User: My target is 5-carboxymethyl-2-oxo-hex-3-ene-1,7-dioate decarboxylase from Eubacteriales, possibly a single domain of it, and my binder is an antibody Fv.

Target: MKEESFEISMLIKEIYSDTMAVVSKSLKGSGLTNQQIMVIKLIAHNKKVNISQLCNEMSLAKGTVSGIVSRMEKAGYVKKIKDEHDNRNTYVTFSDKGIEFAKEFRKEINSSFDKVFENFTYDEIKEIKNSLIKLRDGIKETK

Starting design: VH: EVTLKESGPALVKPTQTLTLTCTFSGFSFSTSHAAVGWIRQPPGKALEWLANILSNGATFYNPSLKNRLTISKDTSKNQVVLTMTNMDPVDTATYYCARYENGALAVWGQGTMVTVSS VL: DIQMTQSPSSLSASVGDRVTITCLASEDIGNELAWYQQKPGKAPKLLIYAASTLESGVPSRFSGSGSGTDYTLTISSLQPEDFATYYCQQPDFYTYTFGGGTKVEIK

Structure prediction before any mutation:
């Protein structure tokens, strides 16, 4: 049991690292830097983020992250919005142009993962997905 | 293998419009997220970025030259076109197109020399 | 927009010397910096991206370092083929700026 739990933990780390490598390779030619890609990924995952979340996730100083976001806003890909429940709190989300740009990223990523799974049957993919959902839900319950 | 090649006139008279074409292979705007840029270099001078265009048609220009530059693409021909108006002898330079990878200009064309004189 | 100040503008060195070139950004650029080598009559060649990541095929005597606004290209032991002009460059979300260049000449 403990050996299997440790092995599963190591597999999760390895799969995450390899998945991030696939995403980076898919966006290699996009003209974006790794920092800009990270901002897009974090907004896509969270729907909206504030500067503190970006700083924490990216391990960057506030001034650096603010600069990246402001330049992306000037380019028309993101916008700053006020929290309806706290006018002093500002979030970053995609503009309409940014939403379309982010959809292209998702298409490229999906295409890359389709190749990974092309030797799998539908039933095998379904089993993997169901096992991962079960693990995710189990982790949530221990919190 | 990604390659790019610039083409256009070697000589342009002052006040004329320069049109340069970058023809590329090894990628397509229809099948990948790609960004292509134009950079120039006057003889003996530093590199100067001019413009970028992305697969989705988004364009970005050097602010000091933006009123003179237009960048466009022809996806079916694997081409990017740069137009620069009101040419002057100070615009004499080698003009490069290049493809971005990891936020940097990883693959460059050989360049084309454009001379602006009477 | 971001200004890139490169120094020195030129330097003279001997084969085997350690060479250091600096690039200062007017704002924090978050390690989003590239270095290029250009030989006379040739297109520039990418050496380093993301401040410190070597491009494939680049000799290990080249290294990049720095953070925030201050960045450095180092050639640990200069070789005859390294006499060239070196440029730094940053992306400002698809709005790029090059440094003024550093010419490395044989002493």

How does this design sit on the target?

Reply: All structures and outcomes here are computed, with no experiment to confirm them. HC and LC mark the binder's heavy and light chains, each numbered sequentially rather than by an antibody scheme.

The Fv gathers around target K28 to T33, where a helix runs into a loop. HC A35, N102 and G103 form backbone-to-backbone hydrogen bonds with target G29, K28 and L32, respectively. LC F93 rests against a largely hydrophobic patch including target L32, M72, A75 and Y77, while LC E27 and D92 form salt bridges with target R71.

User: LC G30 in CDR-L1 hydrogen-bonds through its backbone to target Q35. Is G to L at position 30 favourable for binding?

Reply: No, it is predicted to be unfavourable. The variant has no reliably placed complex, so its contacts are unknown. Leucine may need more room than this spot offers, or disfavour a backbone shape that glycine allows.

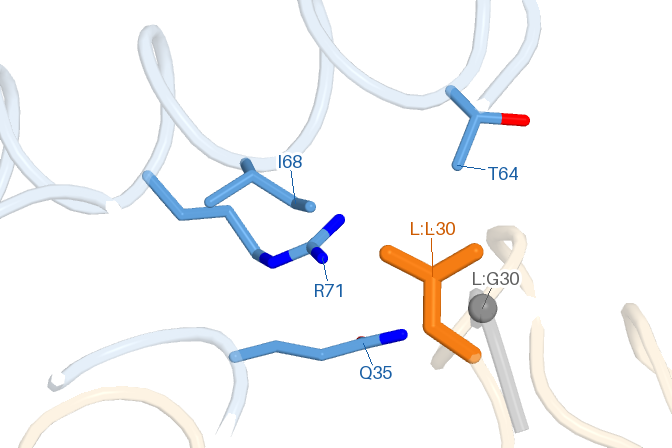
G to L at LC position 30 is shown with target Q35, T64, I68 and R71, with the old residue in gray, the new in orange and the target in blue. Dashes in these pictures mark polar contacts in a single prediction; a bond that most other predictions lack is treated as absent in the text.

User: HC Y100 in CDR-H3 lies against target G31. Y to E at position 100: keep or toss?

Reply: Toss; predicted binding worsens, and no dependable binding arrangement emerges. A plausible cause is the negative charge, which is costly to shield from water beside a glycine that offers no countercharge.

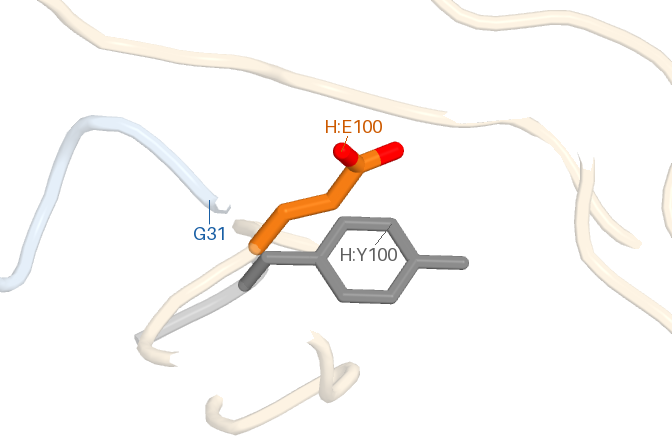
Y to E at HC position 100 is shown with target G31.

User: HC N102 bonds to the backbone of target K28. LC Y94 in CDR-L3 bonds to the backbone of target S30 and touches target G31 and L32. Tighter or looser after N to Q at HC position 102 plus Y to F at LC position 94?

Reply: Looser, by prediction. It is unclear how this variant sits, and the pair alone cannot tell us which substitution is responsible.

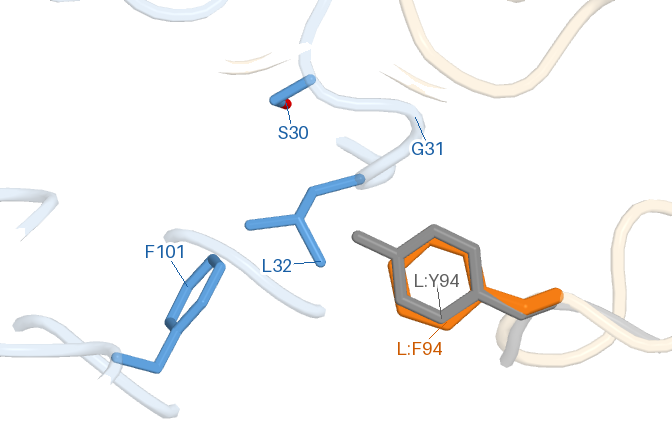
Y to F at LC position 94 is shown with target S30, G31, L32 and F101.

User: HC A34 in CDR-H1 only grazes target G29. With A to S at position 34, would binding suffer?

Reply: No, it is expected to hold steady. Serine brushes target G29 and S30, and its hydroxyl apparently finds no useful partner. The starting design remains the running best.

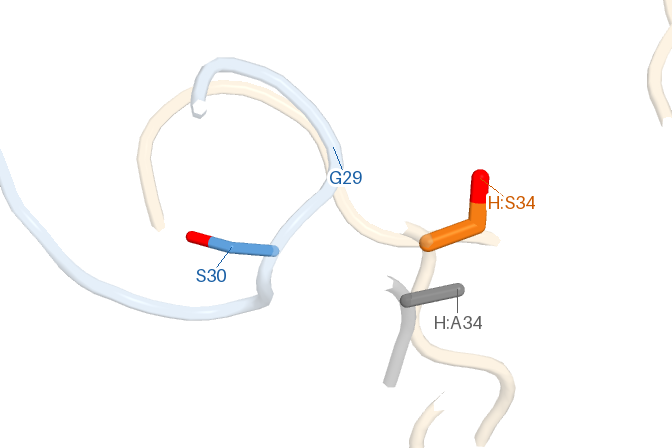
A to S at HC position 34 is shown with target G29 and S30.

User: Is Y to F at LC position 94 favourable on its own, given the tyrosine's bond to target S30?

Reply: It is predicted to be neutral, neither favourable nor harmful, so tyrosine stays. Phenylalanine loses the hydrogen bond and settles against target A75 and Y77, which may compensate. This suggests that the earlier pair suffers from glutamine at HC position 102, or from the combination.

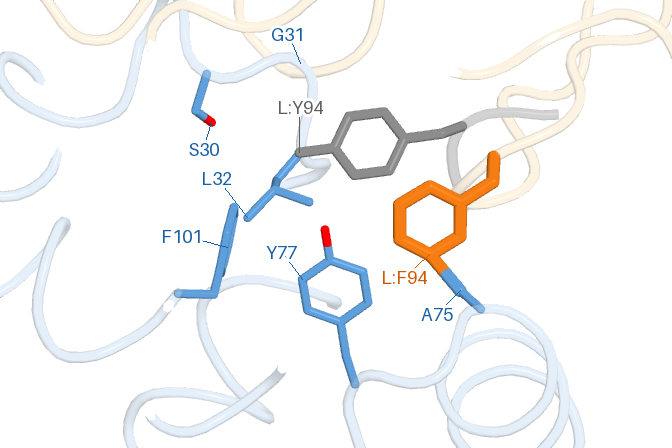
Y to F at LC position 94 is shown with target S30, G31, L32, A75, Y77 and F101.

User: HC A35 pairs its backbone with that of target G29. Keep or toss A to Y at position 35?

Reply: Toss; computed binding worsens, and the Fv has no clear placement. Where two backbones approach so closely, there is probably too little room for an aromatic ring.

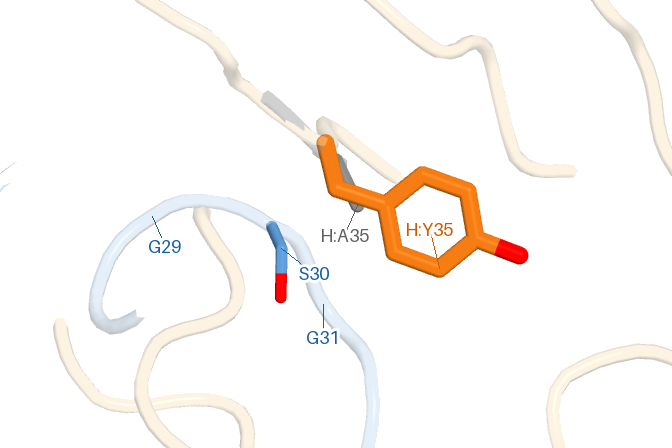
A to Y at HC position 35 is shown with target G29, S30 and G31.

User: HC H33 in CDR-H1 touches target S30 and F105. Tighter or looser after H to I at position 33?

Reply: Tighter, as modelled, and this variant becomes the running best. Isoleucine keeps both contacts and also reaches target E108. Its branched, nonpolar side chain likely fits against target F105 better than the more polar histidine does.

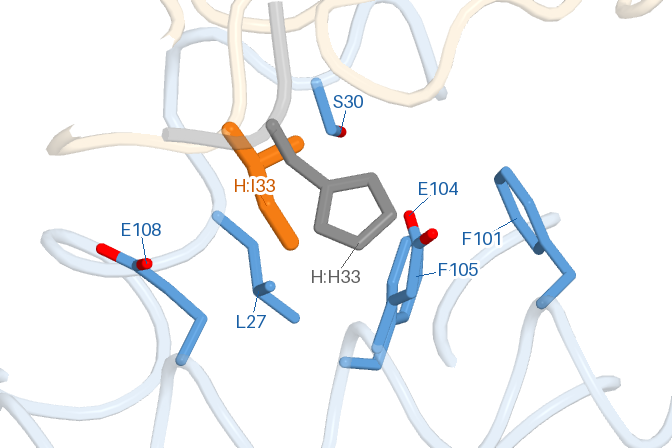
H to I at HC position 33 is shown with target L27, S30, F101, E104, F105 and E108.

User: HC N56 in CDR-H2 touches and hydrogen-bonds to target E104. Would binding suffer with N to F at position 56?

Reply: No, predicted binding actually improves, so HC F56 joins I33 in the running best. The ring gives up the hydrogen bond but lies against target F101, E104 and F105. Elsewhere, the backbone of LC P91 gains a bond to target Q36. Covering the aromatic face of this target helix probably outweighs the lost polar contact.

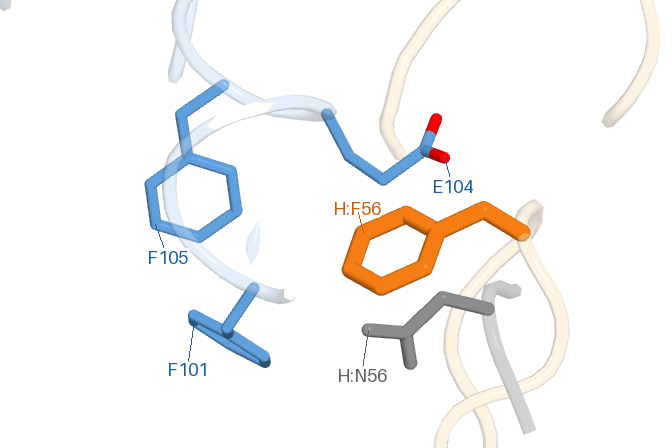
N to F at HC position 56 is shown with target F101, E104 and F105.

User: With that ring against target F101, E104 and F105, is F to L at HC position 56 a favourable change?

Reply: No, the prediction is unfavourable, and phenylalanine stays. Leucine touches only target E104. Being hydrophobic seems insufficient here, since reaching the target's phenylalanines may take the length and flat face of a ring.

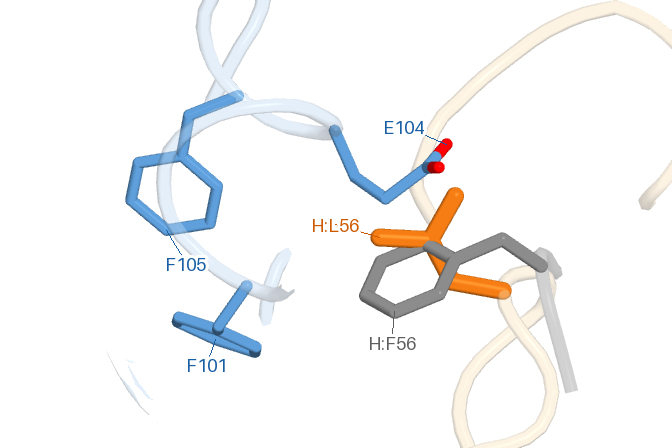
F to L at HC position 56 is shown with target F101, E104 and F105.

User: Back at HC A35, with its backbone bond to target G29, is A to G at position 35 one to keep or toss?

Reply: Toss; modelled binding worsens. The bond survives, but the interface shifts. HC L54 gains contact with target G31 and L32, and HC S55 forms a backbone bond with target S30. Meanwhile HC I33 loses target S30 and F105, and LC F93 loses target A75. Alanine may be small enough to fit, unlike tyrosine, while holding the loop steadier than glycine.

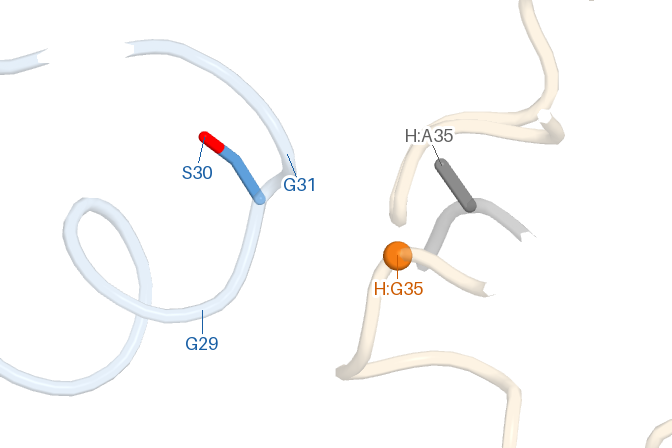
A to G at HC position 35 is shown with target G29, S30 and G31.

User: In CDR-H3, HC E101 leans on target K28, and HC G103 bonds to the backbone of target L32. Tighter or looser after E to D at position 101 with G to I at position 103?

Reply: Far looser, according to the prediction, with no trustworthy complex to inspect. The shorter aspartate may reach the lysine poorly, and isoleucine may crowd the target loop, but their effects cannot be separated.

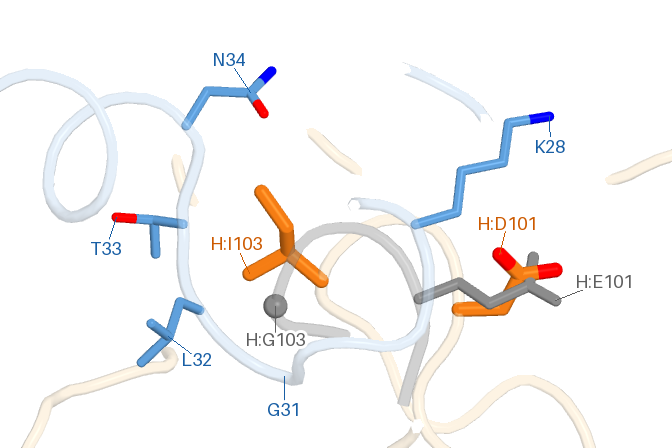
E to D at HC position 101 and G to I at HC position 103 are shown with target K28, G31, L32, T33 and N34.

User: LC E32 in CDR-L1 hydrogen-bonds to target T33 and touches both it and target Q35. Would E to Y at position 32 hurt binding?

Reply: No, predicted binding holds steady, and the running best keeps glutamate. Tyrosine spreads across target T33, N34 and Q35 without the hydrogen bond, and HC G103 loses its bond to target L32. The broader packing may roughly offset those losses.

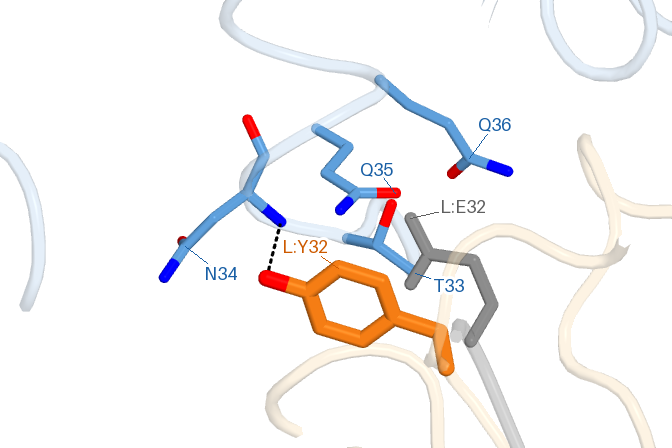
E to Y at LC position 32 is shown with target T33, N34, Q35 and Q36.

User: HC A34 skims target G29, and HC G103 has its backbone bond to target L32. Is A to Y at position 34 with G to V at position 103 favourable?

Reply: No, it is computed to be strongly unfavourable. HC Y34 meets target G29, HC V103 meets target T33, and HC A58 reaches target F101. However, the bond to target L32 disappears, as do the contact of HC E101 with target K28 and the bond from LC P91 to target Q36. Both variants with a branched side chain at HC position 103 fare far worse, which suggests a need for glycine, though neither isolates it.

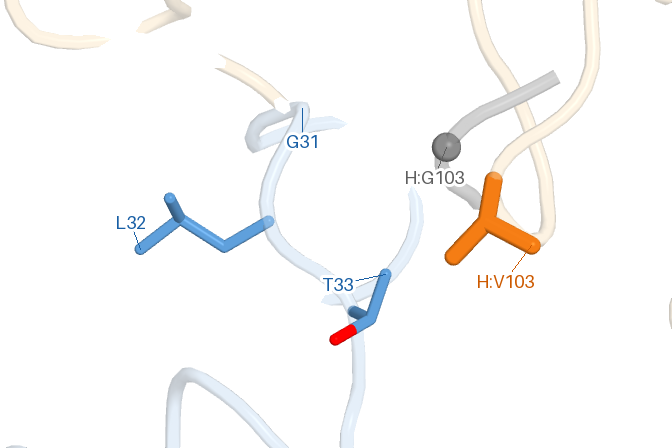
G to V at HC position 103 is shown with target G31, L32 and T33.

User: HC T59 in CDR-H2 has no lasting contact with the target, and HC Y100 lies against target G31. T to K at position 59 with Y to G at position 100: keep or toss?

Reply: Keep; predicted binding improves, and both enter the running best. HC K59 makes no consistent contact either, while HC G100 lightly brushes target K28, G29 and G31. HC G103 switches its backbone bond from target L32 to G31, and the backbone of LC D92 gains one to target Q36. HC N102 loses its bond to target K28, and LC P91 loses contact with target T33.

Removing the ring may let CDR-H3 resettle without the charge that glutamate brings. Still, neither substitution is tested alone, and the contacts explain no role for the lysine.

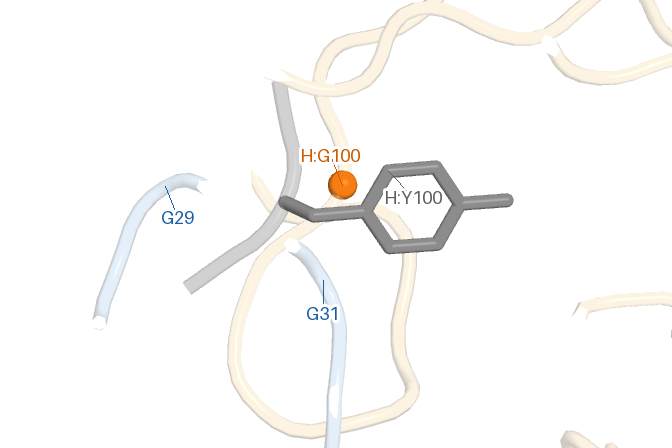
Y to G at HC position 100 is shown with target G29 and G31.

User: Which design is best overall?

Reply: The one with H to I at position 33, N to F at position 56, T to K at position 59 and Y to G at position 100, all in HC. It is predicted to bind far better than the start, with a confidently modelled interface.

Its sequence: VH: EVTLKESGPALVKPTQTLTLTCTFSGFSFSTSIAAVGWIRQPPGKALEWLANILSFGAKFYNPSLKNRLTISKDTSKNQVVLTMTNMDPVDTATYYCARGENGALAVWGQGTMVTVSS VL: DIQMTQSPSSLSASVGDRVTITCLASEDIGNELAWYQQKPGKAPKLLIYAASTLESGVPSRFSGSGSGTDYTLTISSLQPEDFATYYCQQPDFYTYTFGGGTKVEIK

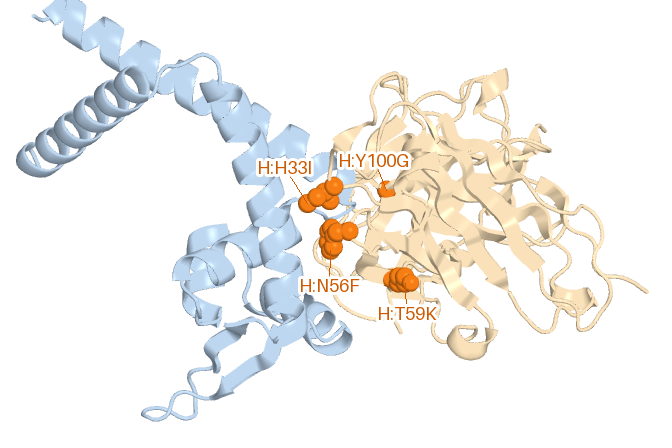
The whole final complex is shown with the target in pale blue, the binder in pale orange and the side chains that differ from the start as orange spheres.

User: What does this target want from a binder?

Reply: The predictions favour nonpolar cover for target F101 and F105, with isoleucine at HC position 33 and an aromatic ring at HC position 56, alongside HC L54. LC F93 and Y94 cover the neighbouring patch around target L32. Acidic HC E101 and LC E27 pair with target K28 and R71, though neither is probed alone.

Along target G29 to L32, they favour close backbone contact through small residues: alanine at HC position 35 and, on the evidence of paired substitutions only, glycine at HC positions 100 and 103. They argue against tyrosine or glycine at HC position 35, leucine at HC position 56 or LC position 30, glutamate at HC position 100, and probably branched side chains at HC position 103.